Client: The target is deoxyguanosine triphosphohydrolase inhibitor: MGRLYSGNLAAYKSALEGLEVLGCNVKITHEVVTERRVRAINIEVSMMTSGDMMGKESFMHYDDDVLFNTCTAWMRGLAEAISSWK

The starting nanobody is: EVQLLESGGGEVQPGGSLRLSCAASGFTISSNAVSWYRQAPGKQREWVSTILRDGEGIYAESVKGRFTISRDNAKNTLYLQMSSLRAEDTAVYYCAKLGPSSSPRRRGFLYYWGQGTLVTVKP

In silico complex, binder last:
Amino acid sequence: MGRLYSGNLAAYKSALEGLEVLGCNVKITHEVVTERRVRAINIEVSMMTSGDMMGKESFMHYDDDVLFNTCTAWMRGLAEAISSWK
Amino acid sequence: EVQLLESGGGEVQPGGSLRLSCAASGFTISSNAVSWYRQAPGKQREWVSTILRDGEGIYAESVKGRFTISRDNAKNTLYLQMSSLRAEDTAVYYCAKLGPSSSPRRRGFLYYWGQGTLVTVKP
């Protein structure tokens, strides 16, 4: 149920790899937000050669499929923004 | 110069709909990934949706199925169609793009933001 359509960890890893291929350093931290049983994922993306911050966002949800799917979508959008600049 | 100008915000009942517009100048919307963000009072800005260069819309899960991002390339304008609005959607909505700094004194990338348009969903 939860893995159908939008909970794919492979897509998450592919989106992360896409940013790394573009020359980005991707720093990801995970937090469990106490008694509410939610997880937060914080993503900071910087350009490896210059150190420029390309994006920084925090995502929080109790459903891991929703959480990873949202992170994946955001990373895909960021990769597109970076690759379209030039 | 990159400029982004949002409009279409207003007051709406729960379950209602609004369409936001973002007129862009200084760049071509169809050649860029362009996004909507929102910020509720006292909260951090959060990402809402991005339209990719090929026209695909991607969404934060909290708005998926309720919001639709689109664009009109002839008018160089980005849209956000919002429906099934809820109190938690109350925020100032911004369109934004990531791009290189236009200042010779400031290097690197930064987000270019519009002034924002307020959406209030009544409790």
């Amino acid at each position: 149920m939860g893995r159908l359509y939008s909970g794919n960890l492979a897509a998450y890893k592919s989106a992360l790899e896409g940013l790394e291929v573009l020359g980005c350093n991707v720093k990801i931290t995970h937090e469990v937000v106490t008694e509410r049983r939610v997880r937060a994922i914080n993503i900071e993306v910087s350009m490896m050669t210059s150190g420029d911050m390309m994006g920084k966002e925090s995502f929080m949800h109790y459903d891991d499929d929703v959480l990873f799917n949202t992170c994946t979508a955001w990373m895909r959008g960021l990769a597109e923004a970076i690759s379209s600049w030039k | 110069e990159v400029q982004l100008l949002e409009s279409g915000g207003g007051e709406v009942q729960p379950g209602g709909s609004l369409r936001l517009s973002c007129a862009a100048s200084g760049f071509t919307i169809s050649s860029n990934a362009v996004s909507w963000y929102r910020q509720a009072p006292g909260k951090q800005r959060e990402w809402v949706s991005t339209i990719l260069r090929d026209g695909e819309g991607i969404y934060a899960e909290s708005v998926k199925g309720r919001f639709t991002i689109s664009r009109d390339n002839a008018k160089n304008t980005l849209y956000l169609q919002m429906s099934s609005l809820r109190a938690e959607d109350t925020a100032v909505y911004y369109c934004a793009k990531l791009g290189p700094s236009s200042s010779p004194r400031r290097r690197g990338f930064l987000y270019y933001w519009g002034q924002g348009t307020l959406v209030t969903v009544k409790p």

Consultant: All structures and outcomes here are a model's predictions, plausible but unconfirmed by experiment.

Client: What does p.Tyr59Phe do in the binder's CDR2? The tyrosine only grazes the target's Ala73.

Consultant: The mutant comes out about level in the prediction, so the start remains the working design. Phenylalanine grazes the same alanine, suggesting that the hydroxyl contributes little.

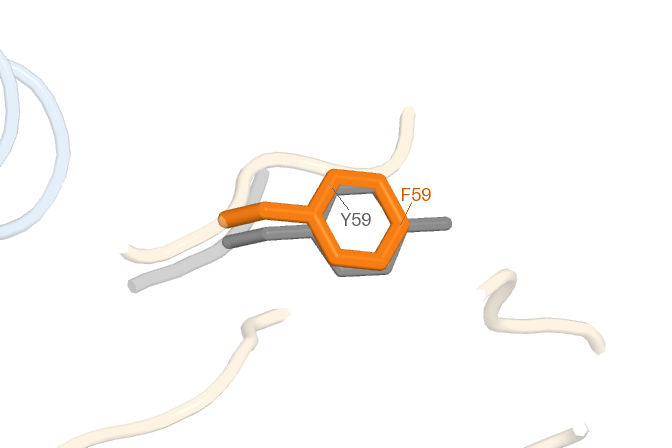
The site of p.Tyr59Phe, with the old side chain gray and the new one orange; target residues, blue in close-ups, are too distant to appear here. Throughout, dashed lines are the polar contacts of just the one model drawn; the discussion ignores those that don't recur across predictions.

Client: What about p.Arg53Lys, p.Gly108Arg and p.Tyr111Phe? The binder's Arg53 forms a salt bridge with target Glu80, hydrogen-bonds to Ser83 and rests against Ser84. In CDR3, Gly108 brushes target Asp52, and Tyr111 brushes target Met54 and Leu78.

Consultant: This one falls behind in the prediction, with no reliable binding pose. Lysine keeps the charge but may not reproduce arginine's spread of hydrogen bonds, though either companion could be responsible.

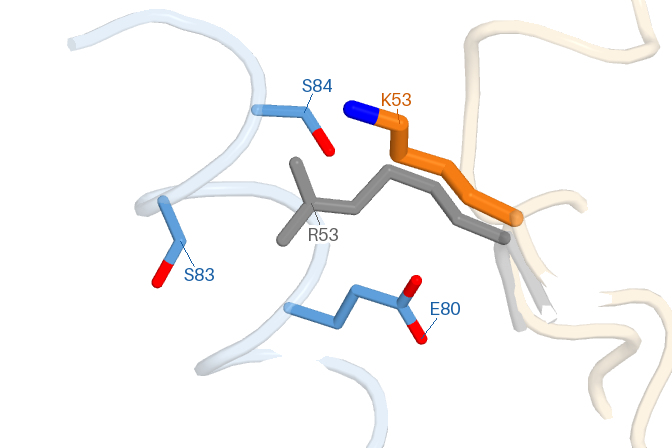
Mutation p.Arg53Lys beside target Glu80, Ser83 and Ser84.

Client: And p.Arg53Tyr, p.Pro100Ile and p.Phe109Tyr? Besides that arginine, they replace CDR3's Pro100, which sits against target Trp85, and Phe109, which meets target Met54 and Trp85.

Consultant: The prediction puts the mutant behind the working design. Its placement is uncertain, so I can only infer that losing the salt bridge, or bringing a hydroxyl into a nonpolar patch, is costly.

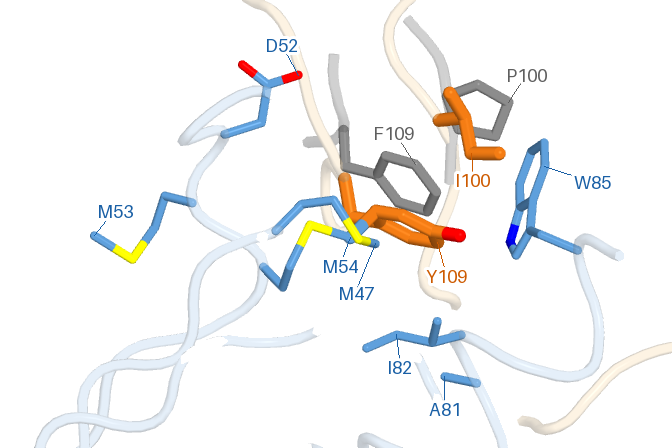
Mutations p.Phe109Tyr and p.Pro100Ile, with target residues including Met54, Ile82 and Trp85.

Client: How do p.Arg53Asn, p.Leu98Gly and p.Tyr111Arg fare? The binder's Leu98, in CDR3, presses against target Met54, which the tyrosine only skims, while the arginine pairs with target Glu80.

Consultant: They come out behind, and the model settles on no pose. Asparagine cannot form a salt bridge, glycine removes a hydrophobic side chain, and the new arginine puts charge near nonpolar residues. Any of these might hurt.

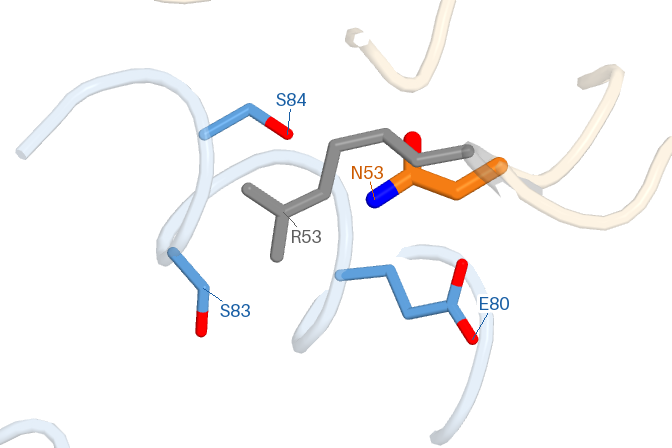
Mutation p.Arg53Asn with target Glu80, Ser83 and Ser84.

Client: Consider p.Asn32Pro, p.Arg53Tyr and p.Ile58Met. Along with the same arginine, this changes CDR1's Asn32, lightly touching target Ser84, and CDR2's Ile58, which lies on target Ala73.

Consultant: That combination trails in the prediction, so the start stays. There is no dependable pose to inspect. Every mutant replacing the binder's Arg53 loses ground, which suggests its salt bridge matters, but none changes it alone.

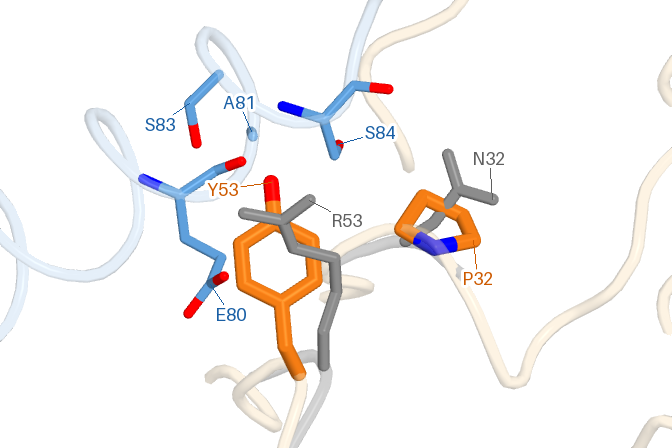
Mutations p.Arg53Tyr and p.Asn32Pro, laid onto the earlier design's pose, with target Glu80, Ala81, Ser83 and Ser84.

Client: What happens with p.Tyr111Trp? The tyrosine makes only glancing contact with target Met54 and Leu78.

Consultant: It comes out ahead in the prediction and becomes the working design. Trp111 hydrogen-bonds to the backbone of Met54, in a target strand, and the binder's Phe109 gains contact with target Ile82. The indole NH probably reaches a backbone partner that tyrosine's hydroxyl is poorly placed to meet. As the sole mutation, it earns the credit.

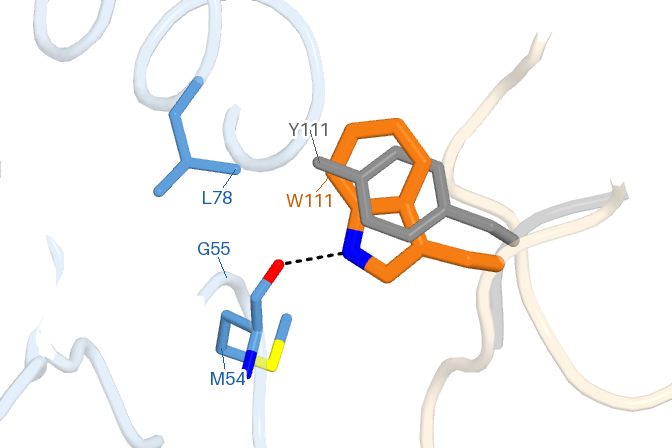
Mutation p.Tyr111Trp beside target Met54, Gly55 and Leu78.

Client: And p.Leu98Gln? In the working design, this leucine nestles against target Met54, Ala81 and Ile82.

Consultant: The mutant lands behind, so leucine stays. The model cannot place it with confidence. Glutamine is roughly similar in size, but its amide would probably give up water without finding good hydrogen-bond partners among those nonpolar side chains.

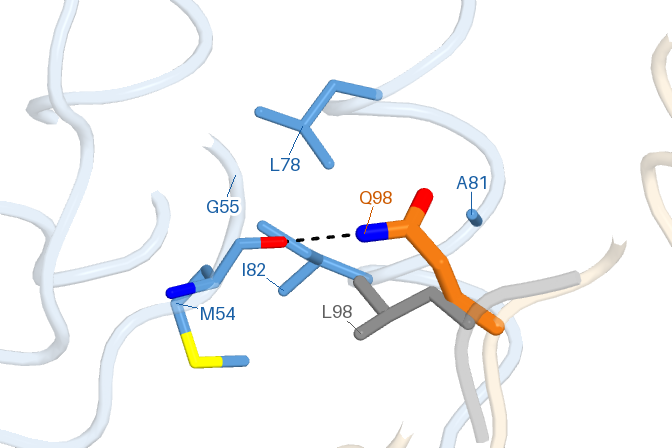
Mutation p.Leu98Gln among target Met54, Leu78, Ala81 and Ile82.

Client: What of p.Ala33Pro with p.Phe109Trp? CDR1's Ala33 contacts target Ala81, and the phenylalanine lies against target Met54, Ile82 and Trp85.

Consultant: The prediction places the pair ahead, and both join the working design. Pro33 touches target Glu80 as well as Ala81. The binder's Trp109 keeps the phenylalanine's partners and adds packing and a backbone hydrogen bond with target Asp52. The larger ring may fill this patch better, and proline may steady CDR1, but their shares cannot be separated.

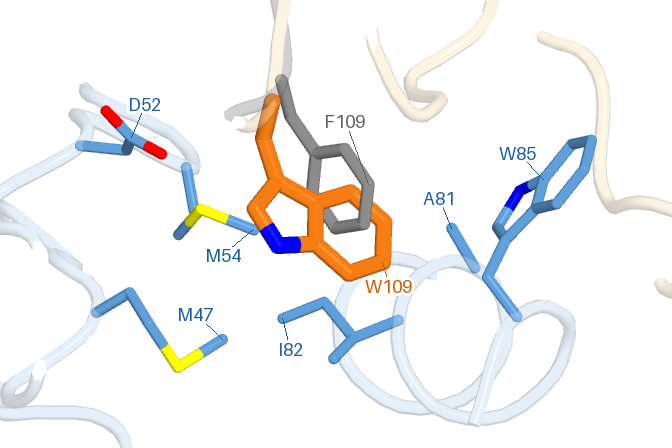
Mutation p.Phe109Trp, with target residues including Asp52, Met54, Ile82 and Trp85.

Client: How about p.Asn32Tyr and p.Gly108Asp? The asparagine now rests on target Trp85, and the glycine just reaches target Asp52.

Consultant: Together they come out behind, and neither is kept. Tyr32 contacts target Ser84 and Trp85, but the binder's Asp108 sits close to the target's Asp52. Repulsion between the two negative charges plausibly outweighs the added packing.

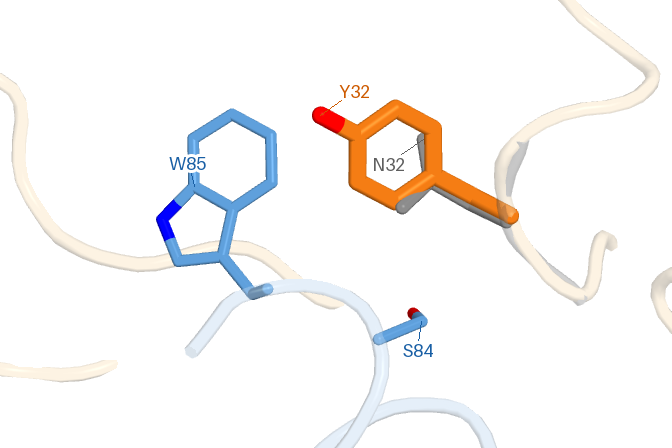
Mutation p.Asn32Tyr next to target Ser84 and Trp85.

Client: Take p.Leu52Tyr, p.Gly99His and p.Gly108Ile. CDR2's Leu52 leans on target Glu80, while the two glycines skim target Trp85 and Asp52, respectively.

Consultant: This mutant drops far behind in the prediction. No trustworthy pose emerges, so contacts cannot explain it. All three mutations add bulk, which may crowd the interface, and CDR3 may need backbone shapes that glycine adopts most easily.

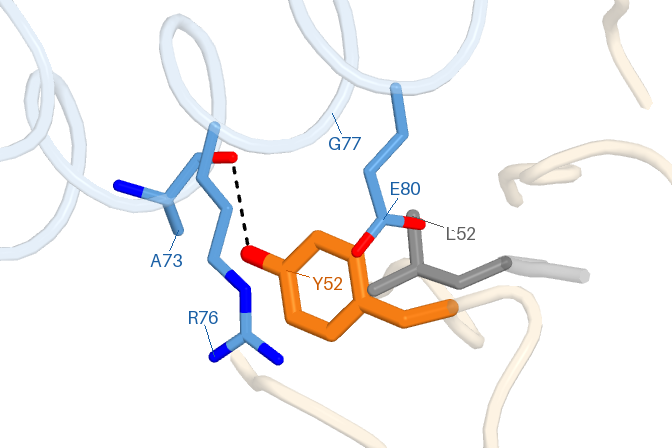
Mutation p.Leu52Tyr with target Ala73, Arg76, Gly77 and Glu80.

Client: What do p.Ser31Thr and p.Glu56Val do? CDR1's Ser31 grazes target Ser84, and CDR2's Glu56 forms a salt bridge with target Arg76.

Consultant: They leave the mutant behind the working design. Thr31 grazes the same serine, but Val56 has no steady partner. The binder's Arg53 also loses its packing against target Ser84, although framework Glu61 gains contact with target His61. The missing salt bridge is the likeliest cause.

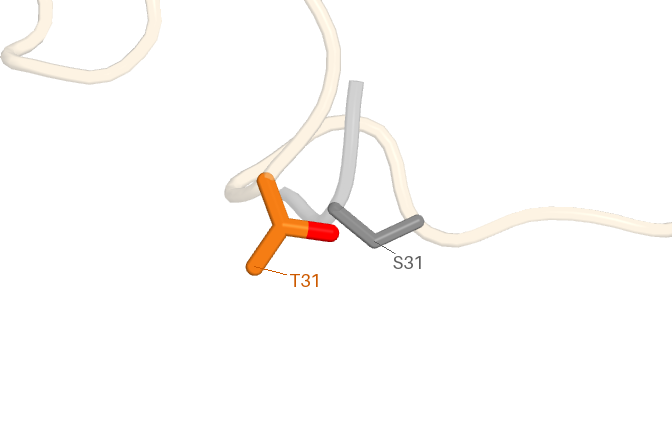
The site of p.Ser31Thr, with no target residue near enough to draw.

Client: And p.Pro104Gly, p.Trp109Phe and p.Trp111Tyr? The proline, in CDR3, has no lasting target contact. Trp109 spans target Asp52, Met54, Ile82 and Trp85, and the binder's Trp111 bonds to the backbone of that methionine.

Consultant: The prediction has this one far behind. Gly104 still has no steady contact. Phe109 keeps the hydrophobic partners and adds target Ala81, but loses target Asp52. Tyr111 gives up the backbone bond and merely brushes target Lys56, Glu57 and Trp74, while the binder's Leu98 loses target Ala81. Shrinking both tryptophans probably loosens CDR3's fit, though a more flexible loop could contribute.

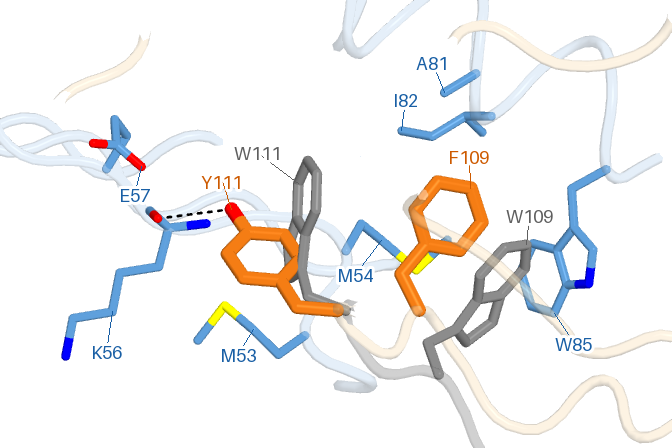
Mutations p.Trp109Phe and p.Trp111Tyr, with the old binder laid onto the new pose, near target Met54, Lys56, Glu57, Ile82 and Trp85.

Client: What about p.Leu98Tyr? The leucine currently touches target Met54 and Ala81.

Consultant: It comes out far behind, without a reliable pose. Tyrosine's long, rigid side chain and hydroxyl may not fit there. Taken with the glutamine result, this suggests the site prefers a nonpolar residue of moderate size.

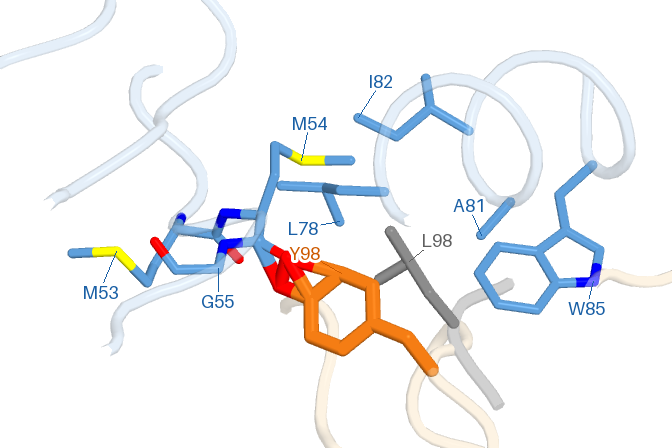
Mutation p.Leu98Tyr, with target residues including Met54, Leu78, Ala81 and Ile82.

Client: How does p.Ile58Tyr do with p.Trp109Phe? The isoleucine sits on target Ala73, and the tryptophan covers target Asp52, Met54, Ile82 and Trp85.

Consultant: The pair falls far behind in the prediction and is dropped. Tyr58 still meets target Ala73, and Phe109 keeps the backbone bond to target Asp52 but stops packing against it. The binder's Glu56 loses its salt bridge, and its Arg53 comes off target Ser84. New contacts from Glu61 to target His61 and from Trp111 to target Leu78 apparently do not compensate. A disturbed CDR2, the smaller ring at 109, or both could be responsible.

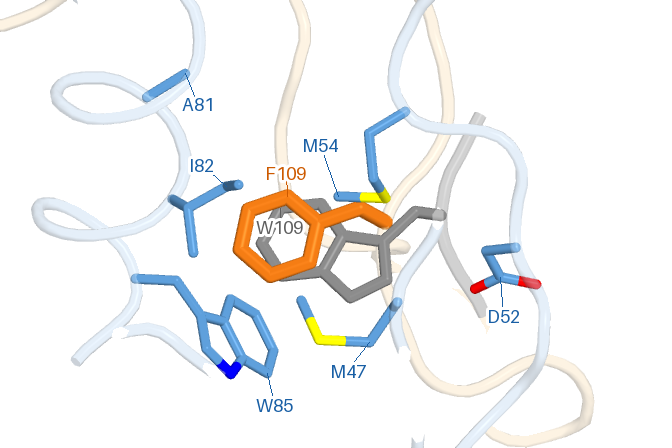
Mutation p.Trp109Phe among target Met47, Asp52, Met54, Ile82 and Trp85.

Client: Consider p.Ile58Leu, p.Pro100Tyr and p.Leu110Ile. The isoleucine contacts target Ala73, the proline contacts target Trp85, and CDR3's Leu110 has no steady partner on the target.

Consultant: This mutant comes out far ahead in the prediction, and all three mutations enter the working design. Leu58 reaches target Arg76 as well as Ala73, Tyr100 lies against target Trp85, and Ile110 still has no steady contact. The binder's Trp111 also gains packing with target Leu78. Leucine's branching may suit the helix surface better, and tyrosine offers the target tryptophan a broad aromatic face, but no single mutation can claim the gain.

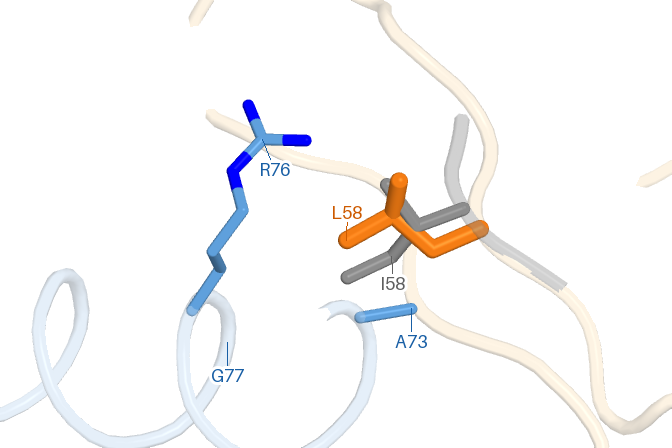
Mutation p.Ile58Leu beside target Ala73, Arg76 and Gly77.

Client: What happens with p.Glu56Asp and p.Leu58Thr? The glutamate pairs with target Arg76, and the leucine rests on target Ala73 and Arg76.

Consultant: The prediction puts them far behind, and the pose is uncertain. Aspartate keeps the charge but may be too short for the salt bridge, while threonine offers less nonpolar surface to the helix.

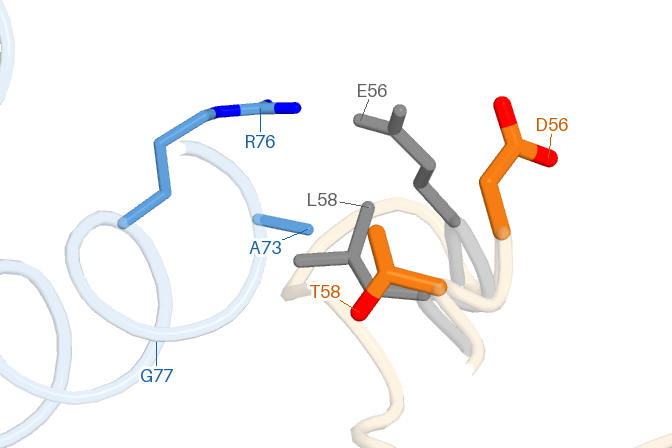
Mutations p.Leu58Thr and p.Glu56Asp, laid onto the earlier design's pose, with target Ala73, Arg76 and Gly77.

Client: Which design is best overall?

Consultant: The one carrying p.Ala33Pro, p.Ile58Leu, p.Pro100Tyr, p.Phe109Trp, p.Leu110Ile and p.Tyr111Trp. It comes out far ahead of the start, with a confidently predicted interface.

Its sequence is: EVQLLESGGGEVQPGGSLRLSCAASGFTISSNPVSWYRQAPGKQREWVSTILRDGEGLYAESVKGRFTISRDNAKNTLYLQMSSLRAEDTAVYYCAKLGYSSSPRRRGWIWYWGQGTLVTVKP

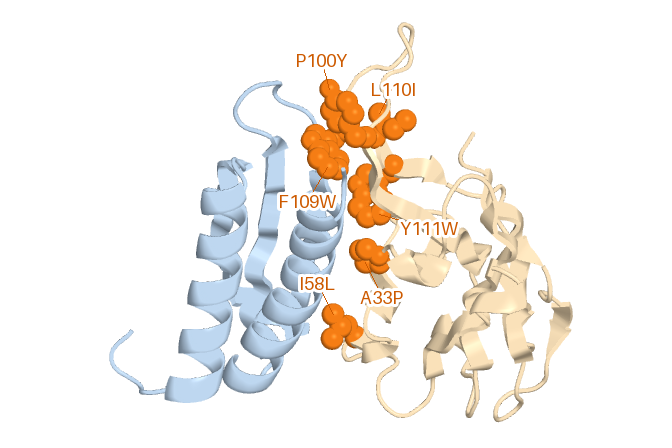
The whole final complex, with the target pale blue, the binder pale orange and side chains that differ from the start as orange spheres.

Client: So what does this target want from a binder?

Consultant: The predictions favor large aromatics in CDR3 over the target's hydrophobic patch. Trp109 covers target Met47, Met54, Ile82 and Trp85 and makes a backbone hydrogen bond with Asp52. The binder's Trp111, the only gain shown in isolation, bonds to target Met54's backbone and rests on Leu78. Beside them, the binder's Tyr100 meets target Trp85, and the smaller, aliphatic Leu98 fits against target Met54 and Ala81.

Along the target's helical face, they favor long, complementary charges: Arg53 for target Glu80 and Glu56 for target Arg76. The binder's Pro33, Leu52 and Leu58 supply compact nonpolar packing around them. In the framework, Tyr37 hydrogen-bonds to target Trp74, Trp47 lies against target Glu57, Phe59, Ala73 and Trp74, and the binder's Glu61 touches target Val66, though no mutant tests these.

The clearest thing to avoid is a polar or oversized residue at binder position 98. With less certainty, because the mutations come in groups, the predictions also disfavor replacing Arg53 or Glu56, shrinking the CDR3 tryptophans, putting tyrosine at 52 or 58, enlarging the glycines at 99 and 108, and placing a negative charge beside the target's Asp52.